# Editing a minibinder against a pentapeptide repeat protein

A tryptophan on a loop is the landmark of this site on a pentapeptide repeat-containing protein from an Acidimicrobiaceae bacterium. The binder is a helical, 94-residue miniprotein. Every structure and outcome here comes from computation, not from a binding measurement.

Target: METVEVKGYEIGPRADLAGADLTGANLGWADLEGADLKGADLKGANLKGANLGWADLTGADLKGAEADQFTHWPKGFDPEAAGVIRAYPPPRTGWR

Starting binder: GYSDEELDELVERVAEAVGPEVEARADEFERLSDDEQERFVERAKRRAEEMDPSRAFKLLRIALRLAYMAGNLEGYEQLSEAVARAEEEVFGNQ

The predicted pose of the binder on its target:
Amino acid sequence: METVEVKGYEIGPRADLAGADLTGANLGWADLEGADLKGADLKGANLKGANLGWADLTGADLKGAEADQFTHWPKGFDPEAAGVIRAYPPPRTGWR
Amino acid sequence: GYSDEELDELVERVAEAVGPEVEARADEFERLSDDEQERFVERAKRRAEEMDPSRAFKLLRIALRLAYMAGNLEGYEQLSEAVARAEEEVFGNQ
Repeated sequence: METVEVKGYEIGPRADLAGADLTGANLGWADLEGADLKGADLKGANLKGANLGWADLTGADLKGAEADQFTHWPKGFDPEAAGVIRAYPPPRTGWR
Repeated sequence: GYSDEELDELVERVAEAVGPEVEARADEFERLSDDEQERFVERAKRRAEEMDPSRAFKLLRIALRLAYMAGNLEGYEQLSEAVARAEEEVFGNQ
């Protein structure tokens, strides 16, 4: 079972997070595959590495949320239009 | 160094990592020798073949991050291909 608690919500695959207040939440590398995030407030959340495949982001507010190249978005979702900030840091030690 | 059993244990911890645990796994991976990193990548790819698609995708994505952070170009390239295949299996297509 790969669930964790963030801001009092249980985070995991198919989590029920409709309308959740996840502002500023650290959801880095969270398993949110298939999660219900309808109307959730994700402003400023850390979504780097998060798996949001098949998640329902209808009506969610992602303005200023942070993502990276490892964040996996549901098909058809446009993170740039939603105001998601992308940060792609270089390798820690340089390529070998 | 790491035995095969210890590398398999690390693969399992990577497969189950969430949130900040991923960074701890990256630190462990970075300390591995080049040979141990290569063996880890091969073992992770083999283990993913035994998992259901969603678990395989998770394992391989985290492993890809570990190789990226460590600057292991060969591991990164191998895992990129594996992630693409796992993603197709879970979500249908890119």

That tryptophan is the target's W29. The site also takes in its N-terminus, F70, H72 and a proline-rich tail, P89 to R96. Edits always name binder residues, and each mutant is built on and compared with the incumbent, the best design so far.

## E16D/Y68V

The predicted effect of E16D/Y68V is negative. Y68, on helix 4, had lain against the target's F70, P89 to P91 and W95, while E16 on helix 1 only grazed target E2. The mutant cannot be placed reliably, so its contacts are unknown. Losing the large ring is a plausible cause, though the edits are not separated.

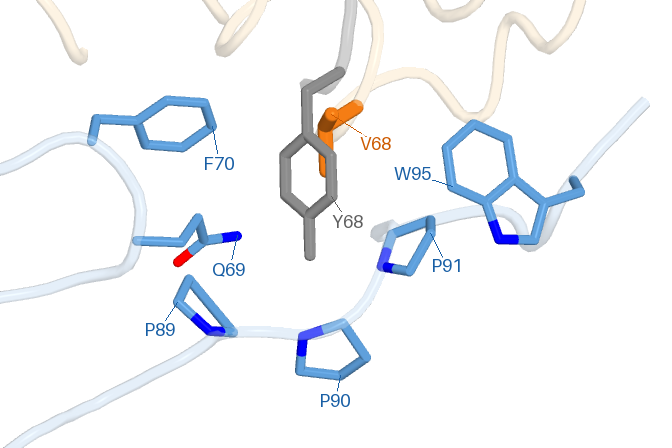
Y68V near target F70, P89 to P91 and W95, with the old side chain gray, the new one orange and target residues blue. Here and below, any dashes link polar atoms that lie close in one sampled model; the description keeps to bonds found in a majority of the models.

## V18Q/M69Q

For V18Q/M69Q, the predicted effect is positive. Loop residue 18 trades contact with target V4 for a hydrogen bond to the backbone of target E2, something valine's side chain cannot offer. On helix 4, residue 69 loses its backbone bond to target R92 and now just brushes R92 and T93. The new bond may explain the gain, but neither edit is tested alone. Both join the incumbent.

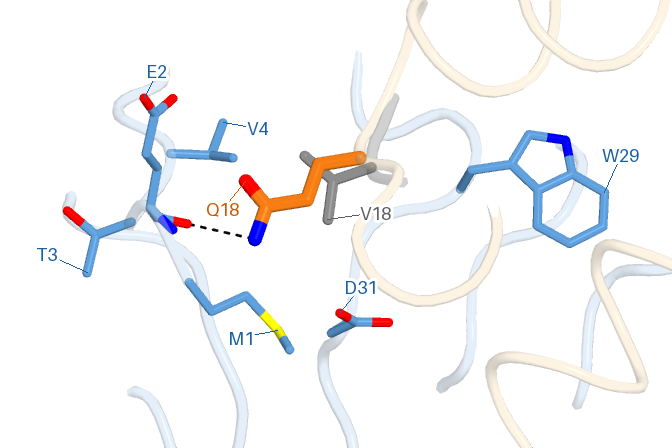
V18Q beside target M1 to V4.

## V22I/R65Y

V22I/R65Y comes out neutral in the prediction, and neither edit is kept. Residue 22 on helix 2 still touches target W29, and residue 65 on helix 4 still touches target W29 and F70. Both an arginine's long stem and a tyrosine's ring can cover aromatic surface.

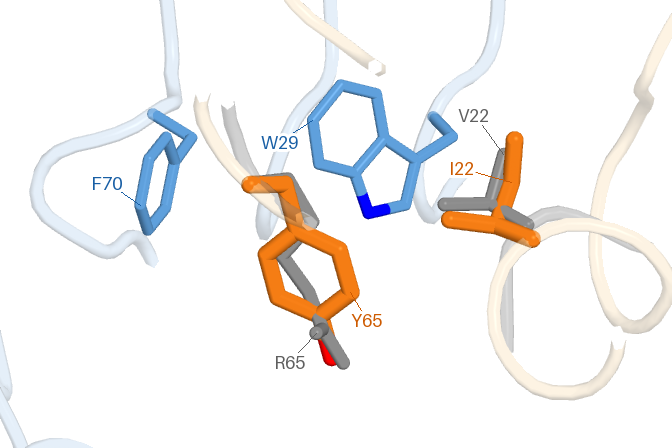
R65Y and V22I with target W29 and F70.

## L64Y/R65A

With L64Y/R65A, the predicted effect is negative. Both helix 4 positions keep their partners, target F70 for residue 64 and W29 and F70 for residue 65. Binder E30 and Q69 even gain contacts with the target's tail, so the contacts don't explain the decline. Alanine may cover too little, or tyrosine may fit poorly.

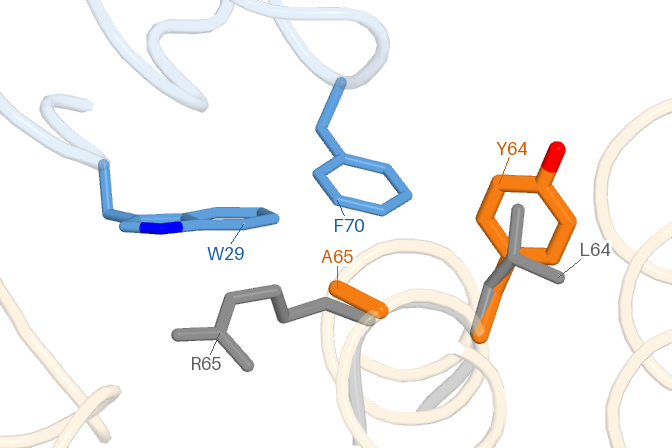
R65A and L64Y with target W29 and F70.

## E16D/F57V

E16D/F57V has a strongly negative predicted effect. Residue 16 loses touch with target M1, and residue 57 on helix 4 with target H72. Binder K58 also loses a salt bridge to target D31, and binder R61 leaves W29. Valine is probably too short to replace a ring against histidine, although E16D may share the blame.

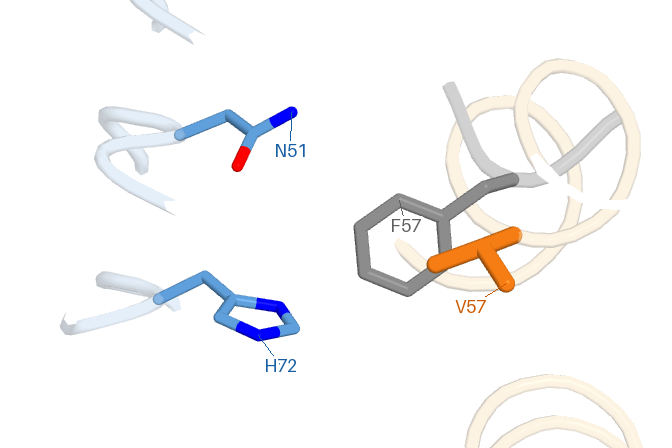
F57V near target N51 and H72.

## F91V

On its own, F91V is predicted to be neutral and is not kept. The helix 5 phenylalanine spanned target E33, G53, W54 and H72, whereas valine reaches only W54. The bridge from binder K58 to target D31 goes too. This broad contact apparently matters less than its size suggests.

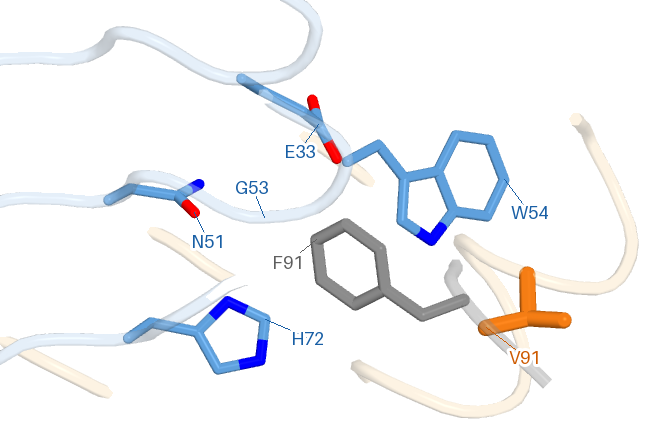
F91V with target E33, G53, W54 and H72.

## G71Y/E87L

The predicted effect is negative for G71Y/E87L. Loop residue G71 made a backbone hydrogen bond with target R96, and tyrosine instead rests against T93 to W95. Residue 87 on helix 5 stays against target H72. Binder G19 gains a backbone bond, but binder D27 loses its bridge to target R92 and Y68 its bond to target Q69. Glycine may let the tail approach closely, though E87L could also contribute.

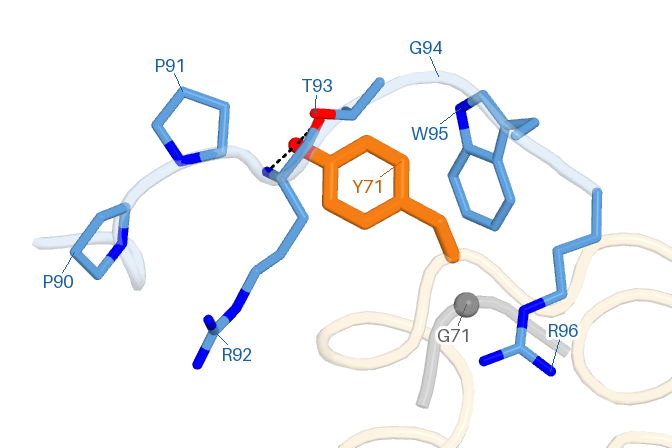
G71Y along target P90 to R96.

## Y68F/Y76L

Combining Y68F/Y76L gives a negative predicted effect. Without its hydroxyl, residue 68 loses hydrogen bonds to target Q69 and the P89 backbone. It keeps F70, P90 and P91 but slips off W95. Leucine at 76, on helix 5, still meets target W95, while binder E30 replaces A70 in bonding to target R96. Thinner aromatic cover on W95 may be the cost.

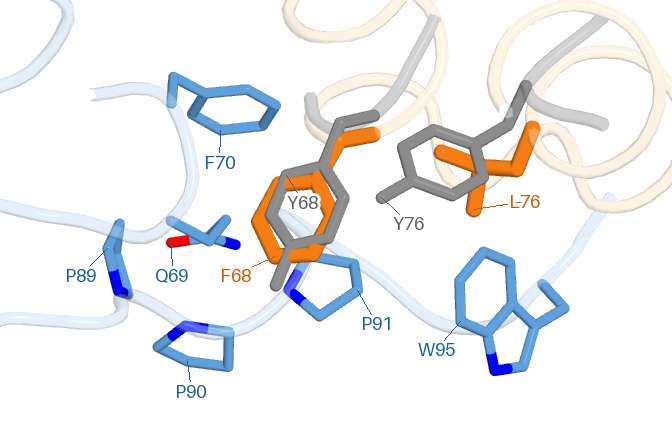
Y68F and Y76L with target F70, P89 to P91 and W95.

## R65Y/Y68F

R65Y/Y68F has a positive predicted effect. Y65 retains target W29 and F70. F68 again gives up the hydroxyl's bonds, but with Y76 present it keeps target W95 along with F70, P90 and P91. Binder Q69 gains a bond to the target's R92 backbone, and K58 loses its bridge to target D31.

Both edits enter the incumbent. Each appeared earlier with another partner and brought no gain, so neither gets sole credit. The hydroxyl at 68 does look dispensable, which casts suspicion on Y76L in the previous mutant.

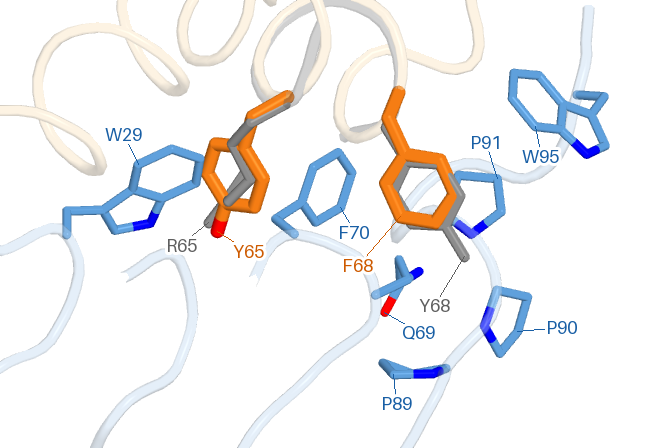
Y68F and R65Y with target W29, F70, P90, P91 and W95.

## K58W

The predicted effect of K58W alone is positive, and it is carried forward. By this stage the helix 4 lysine has no stable partner. Tryptophan lies across target M1, W29, A30, D31 and N51, and binder G19 gains a backbone hydrogen bond with W29. The broad indole likely covers surface that a flexible lysine left open.

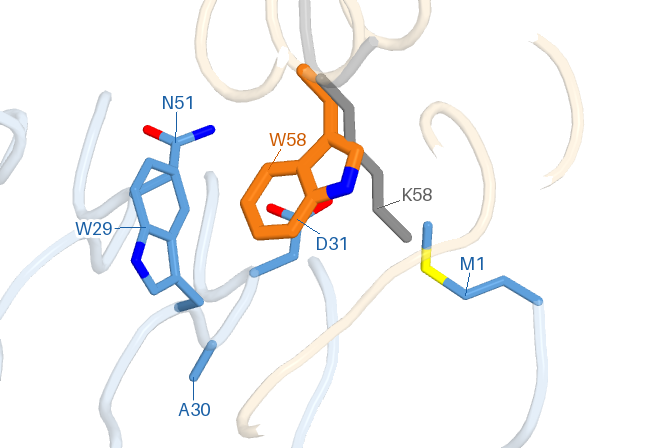
K58W among target M1, W29, A30, D31 and N51.

## A26Y/L64M

Next, A26Y/L64M registers as neutral and is set aside. On helix 2, tyrosine leans on target R92, which alanine scarcely reached, and M64 keeps target F70. Binder Y65 gains a hydrogen bond to R92, but D27 and E30 lose their salt bridges to it. The gains and losses may cancel.

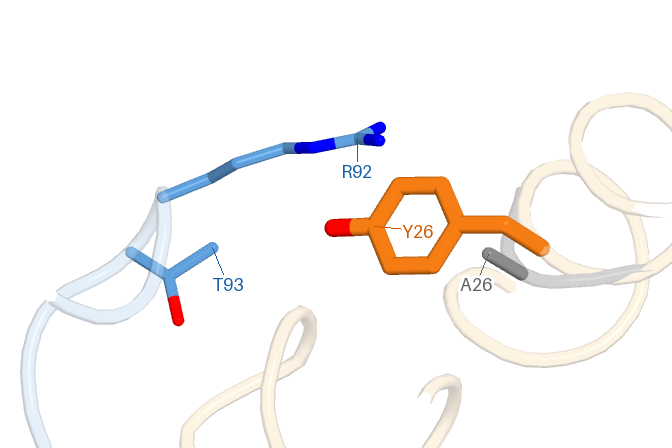
A26Y beside target R92 and T93.

## E23D/Q69E

The predicted effect of E23D/Q69E is neutral, so the incumbent stands. Shortening residue 23 on helix 2 breaks its salt bridge to target R92, and binder D27's bridge also goes. E69 forms a bridge to R92 in place of glutamine's hydrogen bonds and packing, and binder Q94 picks up target W54. The arginine seems simply to change acidic partners.

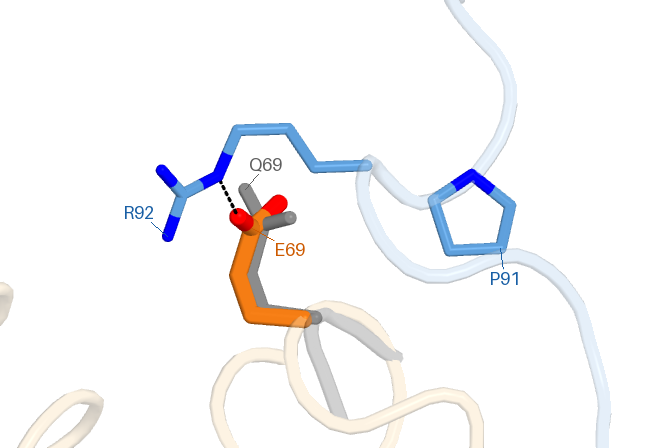
Q69E beside target P91 and R92.

## G19A

For G19A, the predicted effect is strongly negative. The loop glycine made a backbone hydrogen bond with target W29, and alanine merely presses against that residue. Binder E23 loses target R92, and W58 loses target N51. Probably the methyl crowds this close approach, or the loop needs a backbone shape that favors glycine.

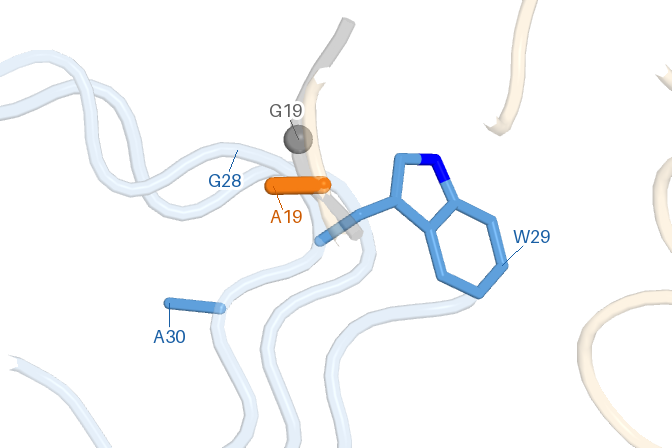
G19A against target G28, W29 and A30.

## E16R

Reversing a charge with E16R is predicted to be neutral, and the edit is dropped. Glutamate's hydrogen bond to the target's M1 backbone disappears, and arginine finds no lasting partner. That contact looks expendable, which points toward Y68V and F57V in the earlier pairs without clearing aspartate itself.

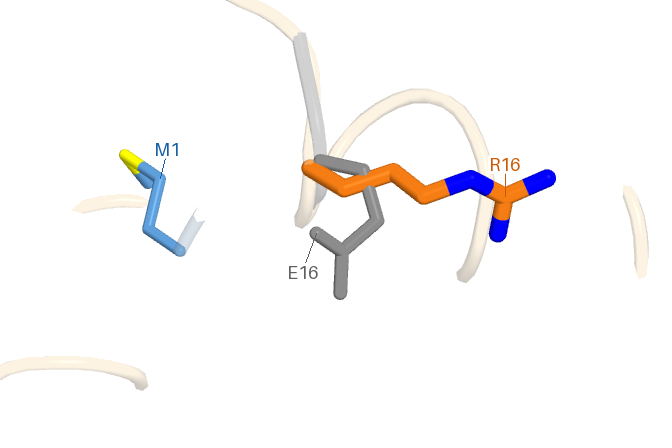
E16R near target M1.

## E30I/Q69H

E30I/Q69H leaves the prediction essentially unchanged and is not adopted. Isoleucine on helix 2 touches target R92 but gives up the salt bridge and the contact with T93. H69 keeps glutamine's packing and its bond to the R92 backbone, loses the side-chain bond, and adds backbone bonds to target T93. These may offset the lost charge pair.

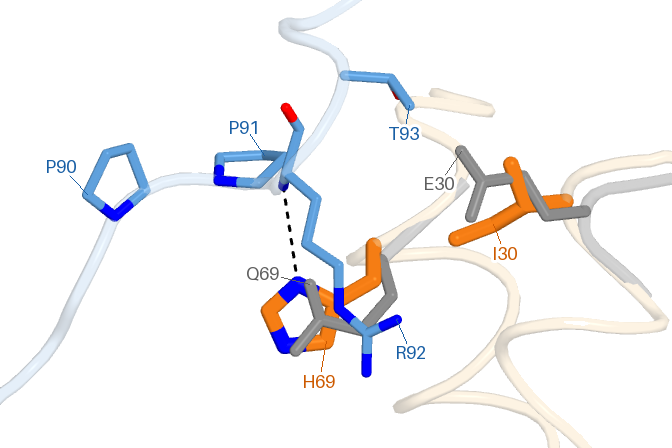
Q69H and E30I with target P90 to T93.

## F91R

With F91R, the predicted effect is neutral, and phenylalanine stays. Arginine exchanges the ring's packing for hydrogen bonds to target H72 and the W73 backbone, while binder E23 loses its bridge to target R92. As with valine, the position appears tolerant.

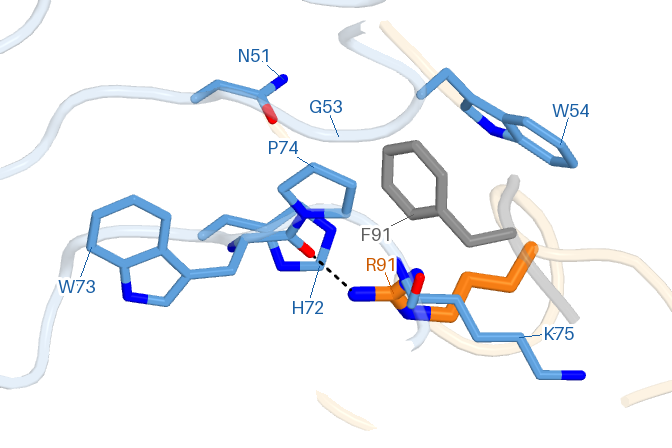
F91R with target W54, H72 and W73.

## What this target wants

The best design carries V18Q/K58W/R65Y/Y68F/M69Q. Relative to the start, the predicted effect is strongly positive, and the interface is modelled with confidence.

Final binder: GYSDEELDELVERVAEAQGPEVEARADEFERLSDDEQERFVERAKRRAEEMDPSRAFWLLRIALYLAFQAGNLEGYEQLSEAVARAEEEVFGNQ

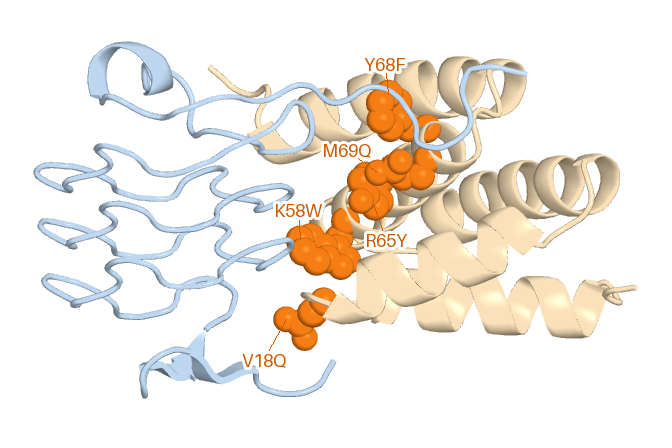
The final complex, with the target pale blue, the binder pale orange and side chains that differ from the start as orange spheres.

The predictions favor an aromatic face on the binder's helix 4: W58 over the target's W29 loop, Y65 against W29 and F70, and F68 against F70, the prolines and W95. They also favor glycine at binder position 19, bonded to the W29 backbone. The evidence for W58 and G19 is the cleanest, since each was tested by a single edit.

Paired edits give more tentative support to keeping binder F57 against target H72, Y76 against W95 and G71 beside R96, and to glutamines at 18 and 69. Binder E23, D27 and E30 surround target R92, though the partners of that arginine can be reshuffled with little predicted change. Position 91 tolerates valine or arginine, and position 16 tolerates arginine.

The changes to avoid, going by these predictions, are a side chain at 19 and probably a bulky one at 71 or small ones at 57, 65 and 68.